Mutations in an antibody Fv against a predicted Co/Zn/Cd cation transporter

The binder covered one face of a charged helix, the following loop and an adjoining strand on its target, a predicted Co/Zn/Cd cation transporter from Lactobacillales (possibly one domain of it).

Target sequence: MYVDPIISIGITLFFIQLSIKELKAAILELTFSTSKEELRETIMTIVEKELRAEEVVNFVLRTAKVGNQVIVELDVVILPATPLDTVGRQDTLRERLNRAISQQISGYFLWLNINFVGDIKWAL

Starting Fv: VH: QVQLVQSGAEVKKPGSSVKVSCKASGGTFSDDDISWVRQAPGQGLEYLGYIVVDYDAANYNEKFKGRVTITADKSTSTAYMELSSLRSEDTAVYYCARSDIDVPLWTSALDVWGQGTMVTVSS VL: DVVMTQSPLSLPVTLGQPASISCRSSQSLLDFNGNPRLNWFQQRPGQSPRRLIYKGSNRVSGVPDRFSGSGSGTDFTLKISRVEAEDVGVYYCMQNSQIPWTFGQGTKLEIK

This is the structural model for those sequences.
Amino acid sequence: MYVDPIISIGITLFFIQLSIKELKAAILELTFSTSKEELRETIMTIVEKELRAEEVVNFVLRTAKVGNQVIVELDVVILPATPLDTVGRQDTLRERLNRAISQQISGYFLWLNINFVGDIKWAL
Amino acid sequence: QVQLVQSGAEVKKPGSSVKVSCKASGGTFSDDDISWVRQAPGQGLEYLGYIVVDYDAANYNEKFKGRVTITADKSTSTAYMELSSLRSEDTAVYYCARSDIDVPLWTSALDVWGQGTMVTVSS
Amino acid sequence: DVVMTQSPLSLPVTLGQPASISCRSSQSLLDFNGNPRLNWFQQRPGQSPRRLIYKGSNRVSGVPDRFSGSGSGTDFTLKISRVEAEDVGVYYCMQNSQIPWTFGQGTKLEIK
Repeated sequence: MYVDPIISIGITLFFIQLSIKELKAAILELTFSTSKEELRETIMTIVEKELRAEEVVNFVLRTAKVGNQVIVELDVVILPATPLDTVGRQDTLRERLNRAISQQISGYFLWLNINFVGDIKWAL
Repeated sequence: QVQLVQSGAEVKKPGSSVKVSCKASGGTFSDDDISWVRQAPGQGLEYLGYIVVDYDAANYNEKFKGRVTITADKSTSTAYMELSSLRSEDTAVYYCARSDIDVPLWTSALDVWGQGTMVTVSS
Repeated sequence: DVVMTQSPLSLPVTLGQPASISCRSSQSLLDFNGNPRLNWFQQRPGQSPRRLIYKGSNRVSGVPDRFSGSGSGTDFTLKISRVEAEDVGVYYCMQNSQIPWTFGQGTKLEIK
């Protein structure tokens, strides 16, 4: 019958620990949110510059930040018979983008995925 | 502050070519995307194409592909637009306009314009 | 090509009164971050166009705050809260979402 104080202390300590974990997670998420916006603008600028120099109809850029990893998914809409219609040219663009983005996000691991499609419905 | 100064007015005969220049000053030309836009008398604006100066890479509105050539000379900070096989309907004011490609284009698209070059095509 | 449609094409207005210009695109101008690729230009008589609004609603530095842009997706509006004599000219919307970039037909603003 007198186990209440011990159990109450244990439960209280457990909830304090949970509260600290939740606060830590919230602080990290706020930090990453600010960094996400800056990183997104930096990545968009790089992508627009590289794609503006190519015969590209449209593109869709998606970015996310998960821990110390930056995920970039880029769907590029191209016309047939343009230079980007070949794997060799596509790989050259992948190399340029990977290099340019990696330089601007040092301290993070880049995951870059680029798809080339003929119709924007495949980028949505 | 970037400024764009274009070459003077031209009168051309049908079937000939015209080359309009656009000299940039007050910035870093290699960071520029130079677009060309025309306006026929009493009409709206029509986009011709652009060049990414850093890459020397030009792209054209399909309507004008085959007749228009856009180039840039980094040593003189000057972009050029040449339109061939001129017709009377090509009579227009031709503008160059720049976008700063080192910032997002939603911020910088066509943010500086030249004064325009009147090209008149008449027999 | 993305078709940009403006209305009205002619807009007579009394000095000091508000003016509103509509622009509709044939497809959404929002990028995946929710930013509209829509610009407004002013061309005064005898002058080159100058940009007033970018990203649908952002005023260019030096543009009077009586100019405002609004809208999303396909429907956009440029408003002038109190028209002044210097506002006479033609107003164009432009999309920079897809190549080629395309303009509306223009709206001629005149003082009654």

All structures and binding effects were model predictions, and experiments might show otherwise. Numbering was sequential along each chain, with binder residues marked heavy or light.

At the start, target Arg52 was surrounded by heavy Asp33, Tyr47, Tyr50, Val52, Asn59, Ile101 and Leu105 and light Trp101. Target Lys49 formed salt bridges with heavy Asp54 and Asp102, and target Glu48 with light Arg37. Each mutant was built on, and compared with, the best design so far, called the baseline.

Heavy Val52Gln and Ile101Gln with light Arg37Phe greatly reduced predicted target engagement. The two aliphatic residues had rested against target Lys49, Arg52 and Ala53, and the arginine had paired with target Glu48. No reliable pose emerged, perhaps because nonpolar packing and a salt bridge were disturbed together.

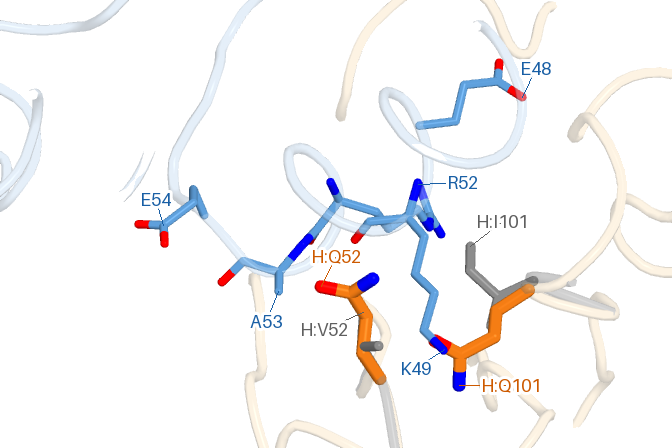
Heavy Ile101Gln and Val52Gln are overlaid on the earlier pose, old side chains gray and new ones orange, with target Lys49, Arg52 and Ala53 in blue. In every panel, a dashed line is a polar contact in that particular model; the text goes by what most predictions agree on, which may be fewer bonds.

Heavy Val52Glu, Asp54Arg and Tyr55Phe were likely very detrimental to binding. The mutant could not be placed with confidence. Arginine would face target Lys49 with a like charge, phenylalanine could not keep the hydrogen bond to target Glu50, and glutamate would bring charge against target Ala53, though none was tested alone.

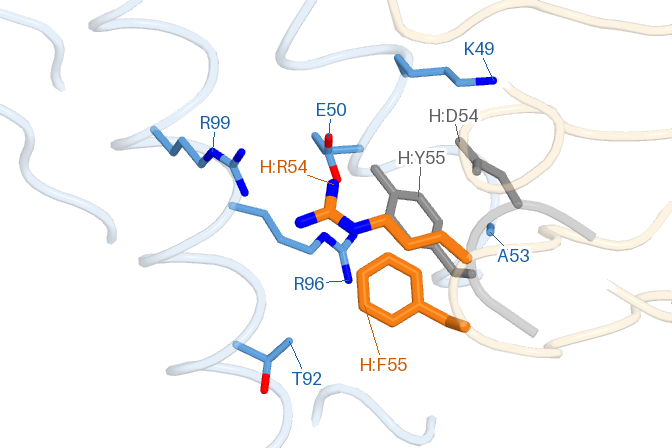
Heavy Tyr55Phe and Asp54Arg are shown with target Lys49, Glu50 and Ala53.

The heavy Ile101Leu mutant was predicted to be a far better binder and became the baseline. In CDR-H3, isoleucine had lain against target Lys49 and Arg52, whereas leucine kept only Lys49. Light Gln98 also lost its contact with target Asn58. Leucine's different branching may have fitted better, but the contacts did not explain the gain.

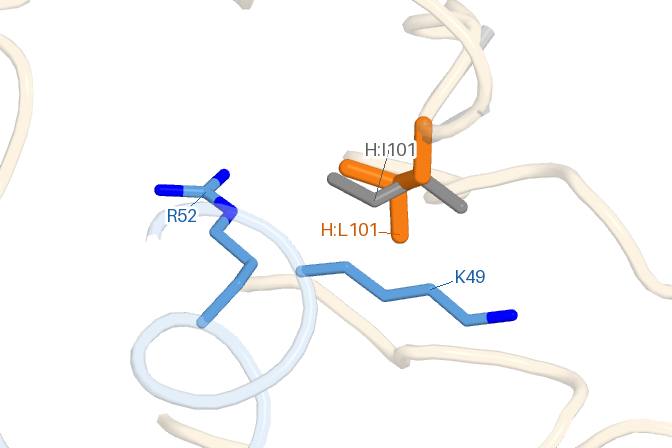
Heavy Ile101Leu is shown with target Lys49 and Arg52.

The light Trp101Tyr mutant probably bound much worse. Tryptophan in CDR-L3 had packed against target Arg52, and tyrosine made a hydrogen bond to it instead. This suggested that a broad aromatic face beside the arginine was worth more than another polar partner.

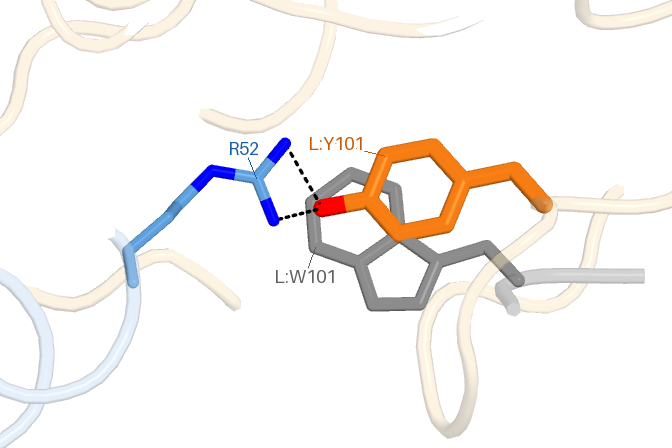
Light Trp101Tyr is shown with target Arg52.

There was reason to expect much weaker binding from heavy Asp102Tyr and Pro104Leu with light Asn33Trp. In this baseline the two heavy residues only grazed the target helix, while the asparagine lay against target Arg40. Added bulk or the loss of proline's rigidity might have been responsible, but no dependable pose was available to check.

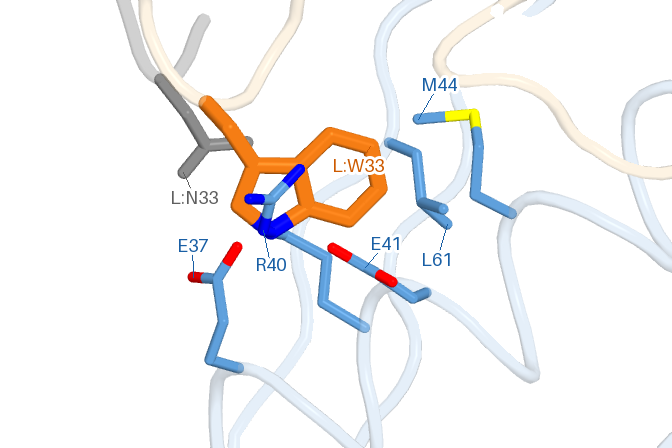
Light Asn33Trp is overlaid on the earlier pose near target Arg40, Met44 and Leu61.

Heavy Tyr50Asp sharply reduced modelled engagement. The CDR-H2 tyrosine had both leaned on target Arg52 and hydrogen-bonded to its backbone, and the mutant had no well-defined pose. Aspartate offered a complementary charge but presumably lacked the reach and surface for either job.

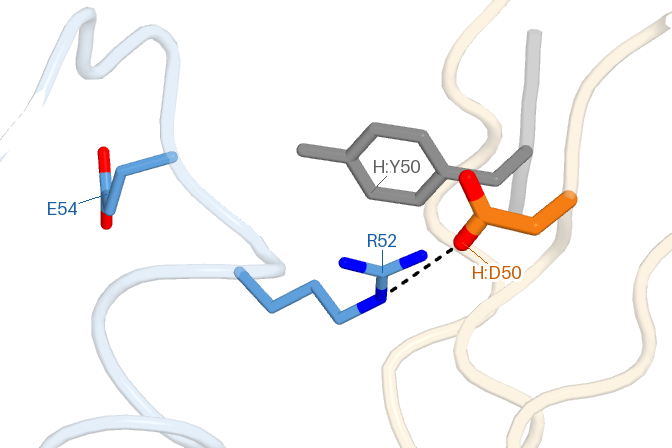
Heavy Tyr50Asp is shown with target Arg52 and Glu54.

Heavy Tyr50Glu with light Asn33Glu was expected to harm binding severely. The original residues had contacted target Arg52 and Arg40, respectively, and the new arrangement was uncertain. A longer acid apparently could not replace the ring either, although the light mutation may have contributed.

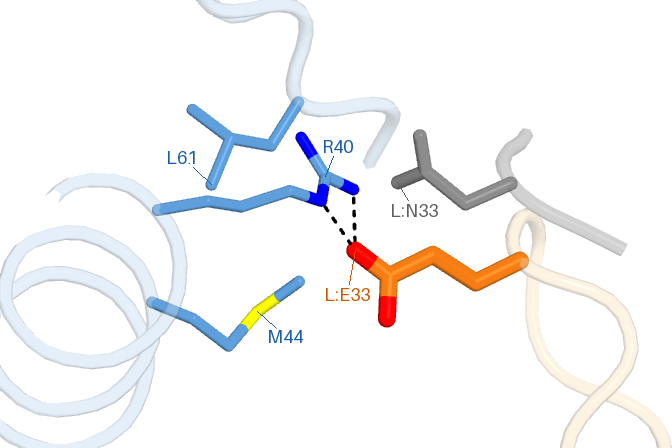
Light Asn33Glu is shown with target Arg40, Met44 and Leu61.

The mutant with heavy Asp33Ser and Asp102Thr was a better binder in the predictions, and both mutations were carried forward. Serine replaced a salt bridge to target Arg52 with a hydrogen bond. Threonine, like the aspartate before it, only brushed target Thr45, and heavy Pro104 gained packing against target Met44. Neutral side chains may have been cheaper to remove from water, but neither mutation could be credited separately.

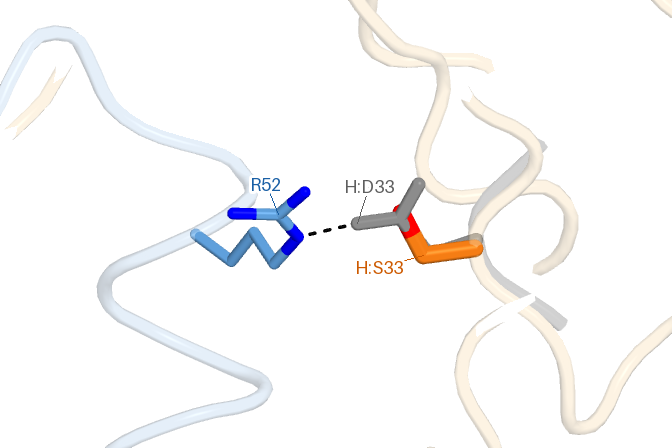
Heavy Asp33Ser is shown with target Arg52.

With heavy Leu105Asp and Trp106Tyr and light Phe32Trp, the Fv probably bound far worse. Leucine had met target Glu48 through packing and a backbone hydrogen bond, tryptophan had covered target Met44, and phenylalanine had lain on target Val60, Arg62 and Leu124. The pose was unresolved, with repulsion between aspartate and target Glu48 one plausible cause.

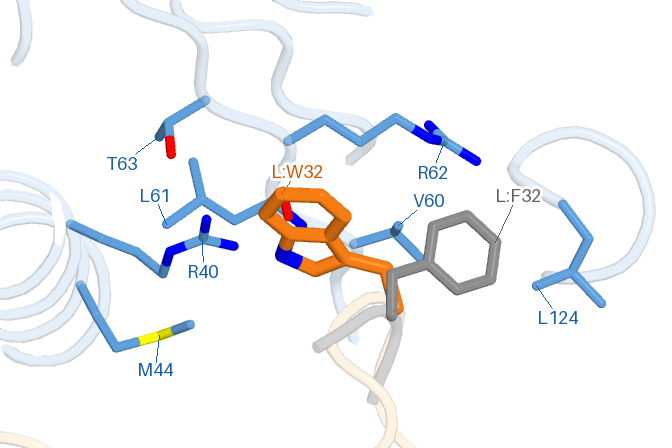
Light Phe32Trp is overlaid on the earlier pose near target Val60, Arg62 and Leu124.

Heavy Tyr55Leu and Leu105Val gave reason to expect much weaker binding. Tyrosine had spanned target Lys49, Glu50 and Ala53, hydrogen-bonding to the glutamate, while leucine had covered target Glu48. No convincing complex was obtained, and the smaller replacements may have left the helix poorly covered.

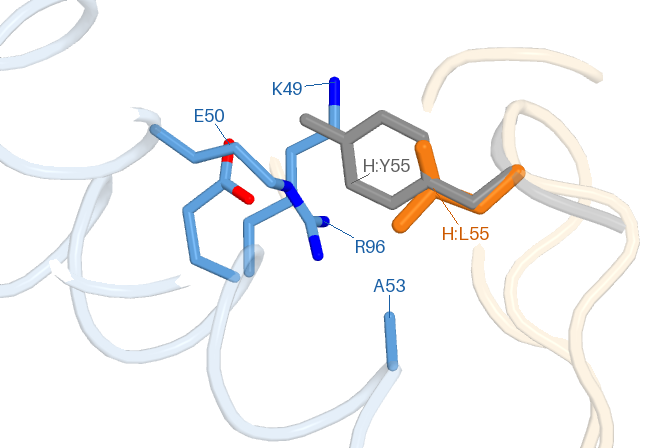
Heavy Tyr55Leu is overlaid on the earlier pose near target Lys49, Glu50 and Ala53.

Heavy Asp54Leu and Leu101Gln with light Trp101Glu greatly lowered computed engagement. They removed a salt-bridge partner and a nonpolar neighbour of target Lys49, along with the indole beside target Arg52. Any of these losses could have accounted for the absence of a trustworthy pose.

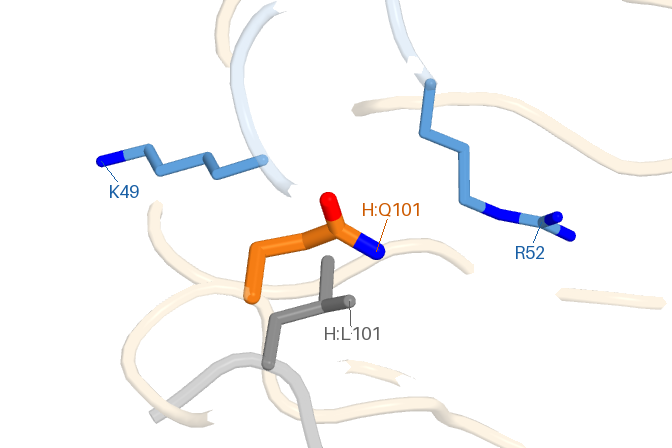
Heavy Leu101Gln is shown with target Lys49 and Arg52.

Heavy Trp106Tyr alone was likely neutral for binding, and the baseline stood. Either ring packed against target Met44, and light Asn33 gained a hydrogen bond to the backbone of target Leu61. This mutation by itself therefore seemed unlikely to explain the poor result of the earlier triple mutant containing it.

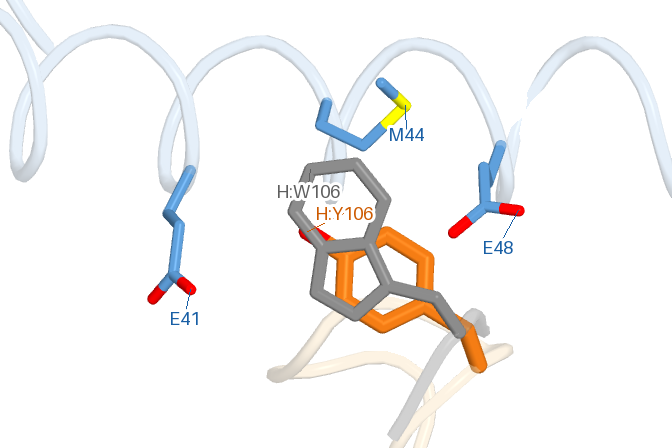
Heavy Trp106Tyr is shown with target Glu41, Met44 and Glu48.

Heavy Trp106Tyr with light Gln27His and Ile99Val gave a better predicted binder, which became the baseline. Tyrosine stayed on target Met44, neither residue at light 27 held a steady contact, and valine kept isoleucine's backbone-to-backbone hydrogen bond with target Val57. Light Gln98 regained target Asn58, while heavy Ser33 lost its hydrogen bond to target Arg52. The smaller valine may have helped CDR-L3 settle against the strand, but it was not tested alone.

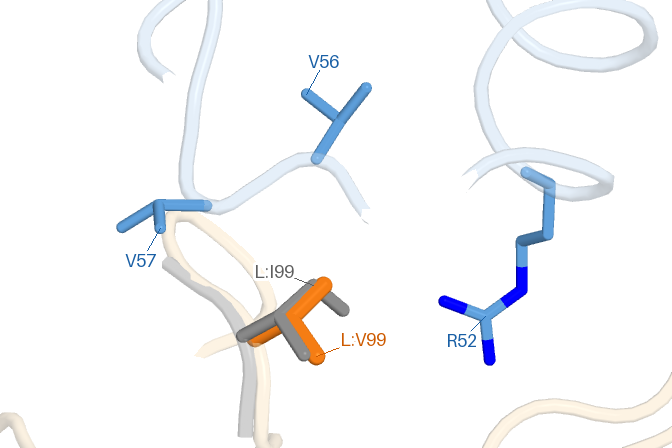
Light Ile99Val is shown with target Arg52, Val56 and Val57.

The mutant with heavy Leu101Arg and light Arg37Glu and Ser97Asp probably bound much worse. Leucine had touched target Lys49, arginine had paired with target Glu48, and serine had skimmed target Val57 and Asn58. Placement became unreliable, plausibly because the first two mutations each set like charges together.

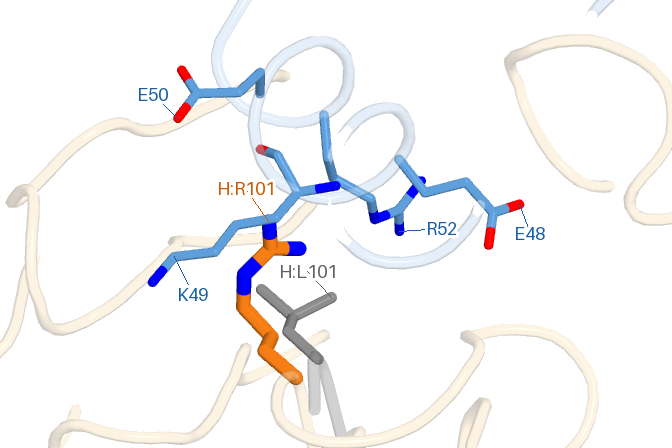
Heavy Leu101Arg is overlaid on the earlier pose near target Glu48, Lys49 and Arg52.

Much weaker binding was expected from heavy Val103Tyr with light Phe32Glu and Val99Ile. The heavy valine had scarcely reached target Thr45, phenylalanine had covered target Val60 and Arg62, and the light valine had bonded to the backbone of target Val57. With no firm pose, replacing an aromatic contact with a charge was only a suspected cause.

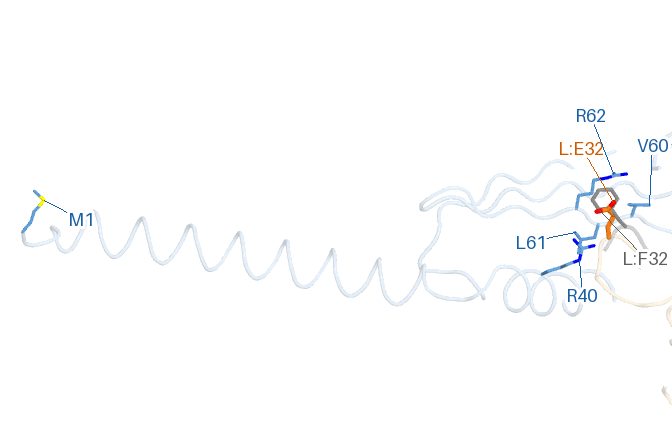
Light Phe32Glu is shown with target Arg40, Val60 and Arg62.

Light His27Gln left predicted engagement comparable to the baseline and was not kept. Neither side chain made lasting contact, although light Gln98 moved from target Asn58 to Val57. By inference, the earlier gain owed little to histidine and more to light Val99, alone or with heavy Tyr106.

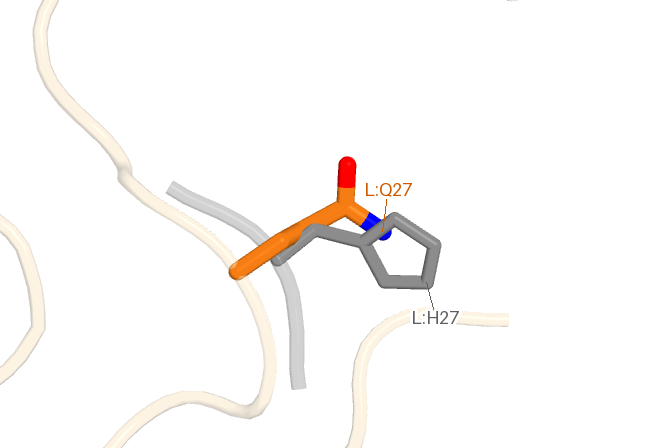
Light His27Gln is shown with no target residue close enough to draw.

Heavy Tyr55Lys and Leu105Asn were likely highly detrimental to binding. The original residues had covered the target helix from Glu48 to Ala53, but the pose shifted. Lysine formed a salt bridge with target Asp85, asparagine contacted target Glu55 and Thr82, and heavy Val52 and Tyr106 lost their packing on target Ala53 and Met44. The new polar contacts apparently did not make up for the old fit.

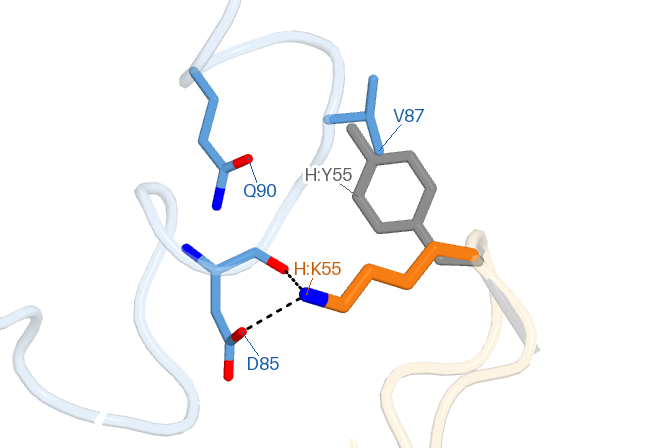
Heavy Tyr55Lys is shown near target Asp85, Val87 and Gln90, with the old binder overlaid on the new pose.

The best design overall carried heavy Asp33Ser, Ile101Leu, Asp102Thr and Trp106Tyr with light Gln27His and Ile99Val. Its interface was confidently modelled, and it was predicted to bind far better than the start.

Final Fv: VH: QVQLVQSGAEVKKPGSSVKVSCKASGGTFSDDSISWVRQAPGQGLEYLGYIVVDYDAANYNEKFKGRVTITADKSTSTAYMELSSLRSEDTAVYYCARSDLTVPLYTSALDVWGQGTMVTVSS VL: DVVMTQSPLSLPVTLGQPASISCRSSHSLLDFNGNPRLNWFQQRPGQSPRRLIYKGSNRVSGVPDRFSGSGSGTDFTLKISRVEAEDVGVYYCMQNSQVPWTFGQGTKLEIK

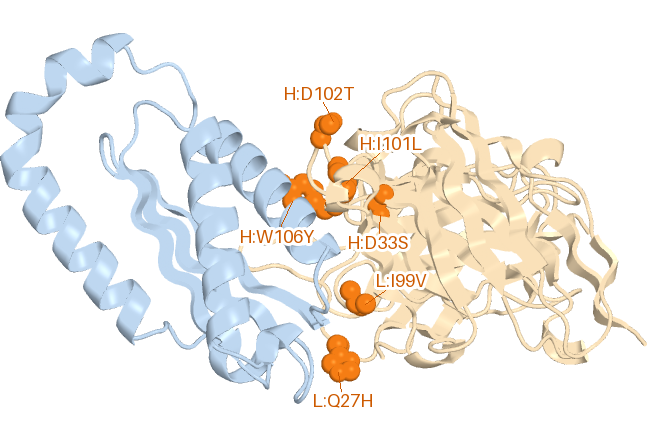
The final complex is shown with the target pale blue, the binder pale orange and side chains that differ from the start as orange spheres.

The predictions favored aromatic packing around target Arg52, most clearly from heavy Tyr50 and light Trp101, and leucine at heavy 101 beside target Lys49. Combined mutants gave less direct support to heavy Val52, Tyr55 and Leu105 along the helix, light Phe32 on the strand, and the salt bridges from heavy Asp54 to target Lys49 and light Arg37 to target Glu48. Small neutral residues at heavy 33 and 102 were favored as a pair, and valine appeared to suit light 99. Heavy 106 accepted tryptophan or tyrosine, and light 27 glutamine or histidine. The predictions argued against trading packing residues for charged or small polar ones, even where the charge looked complementary, and against setting like charges opposite target Glu48 or Lys49.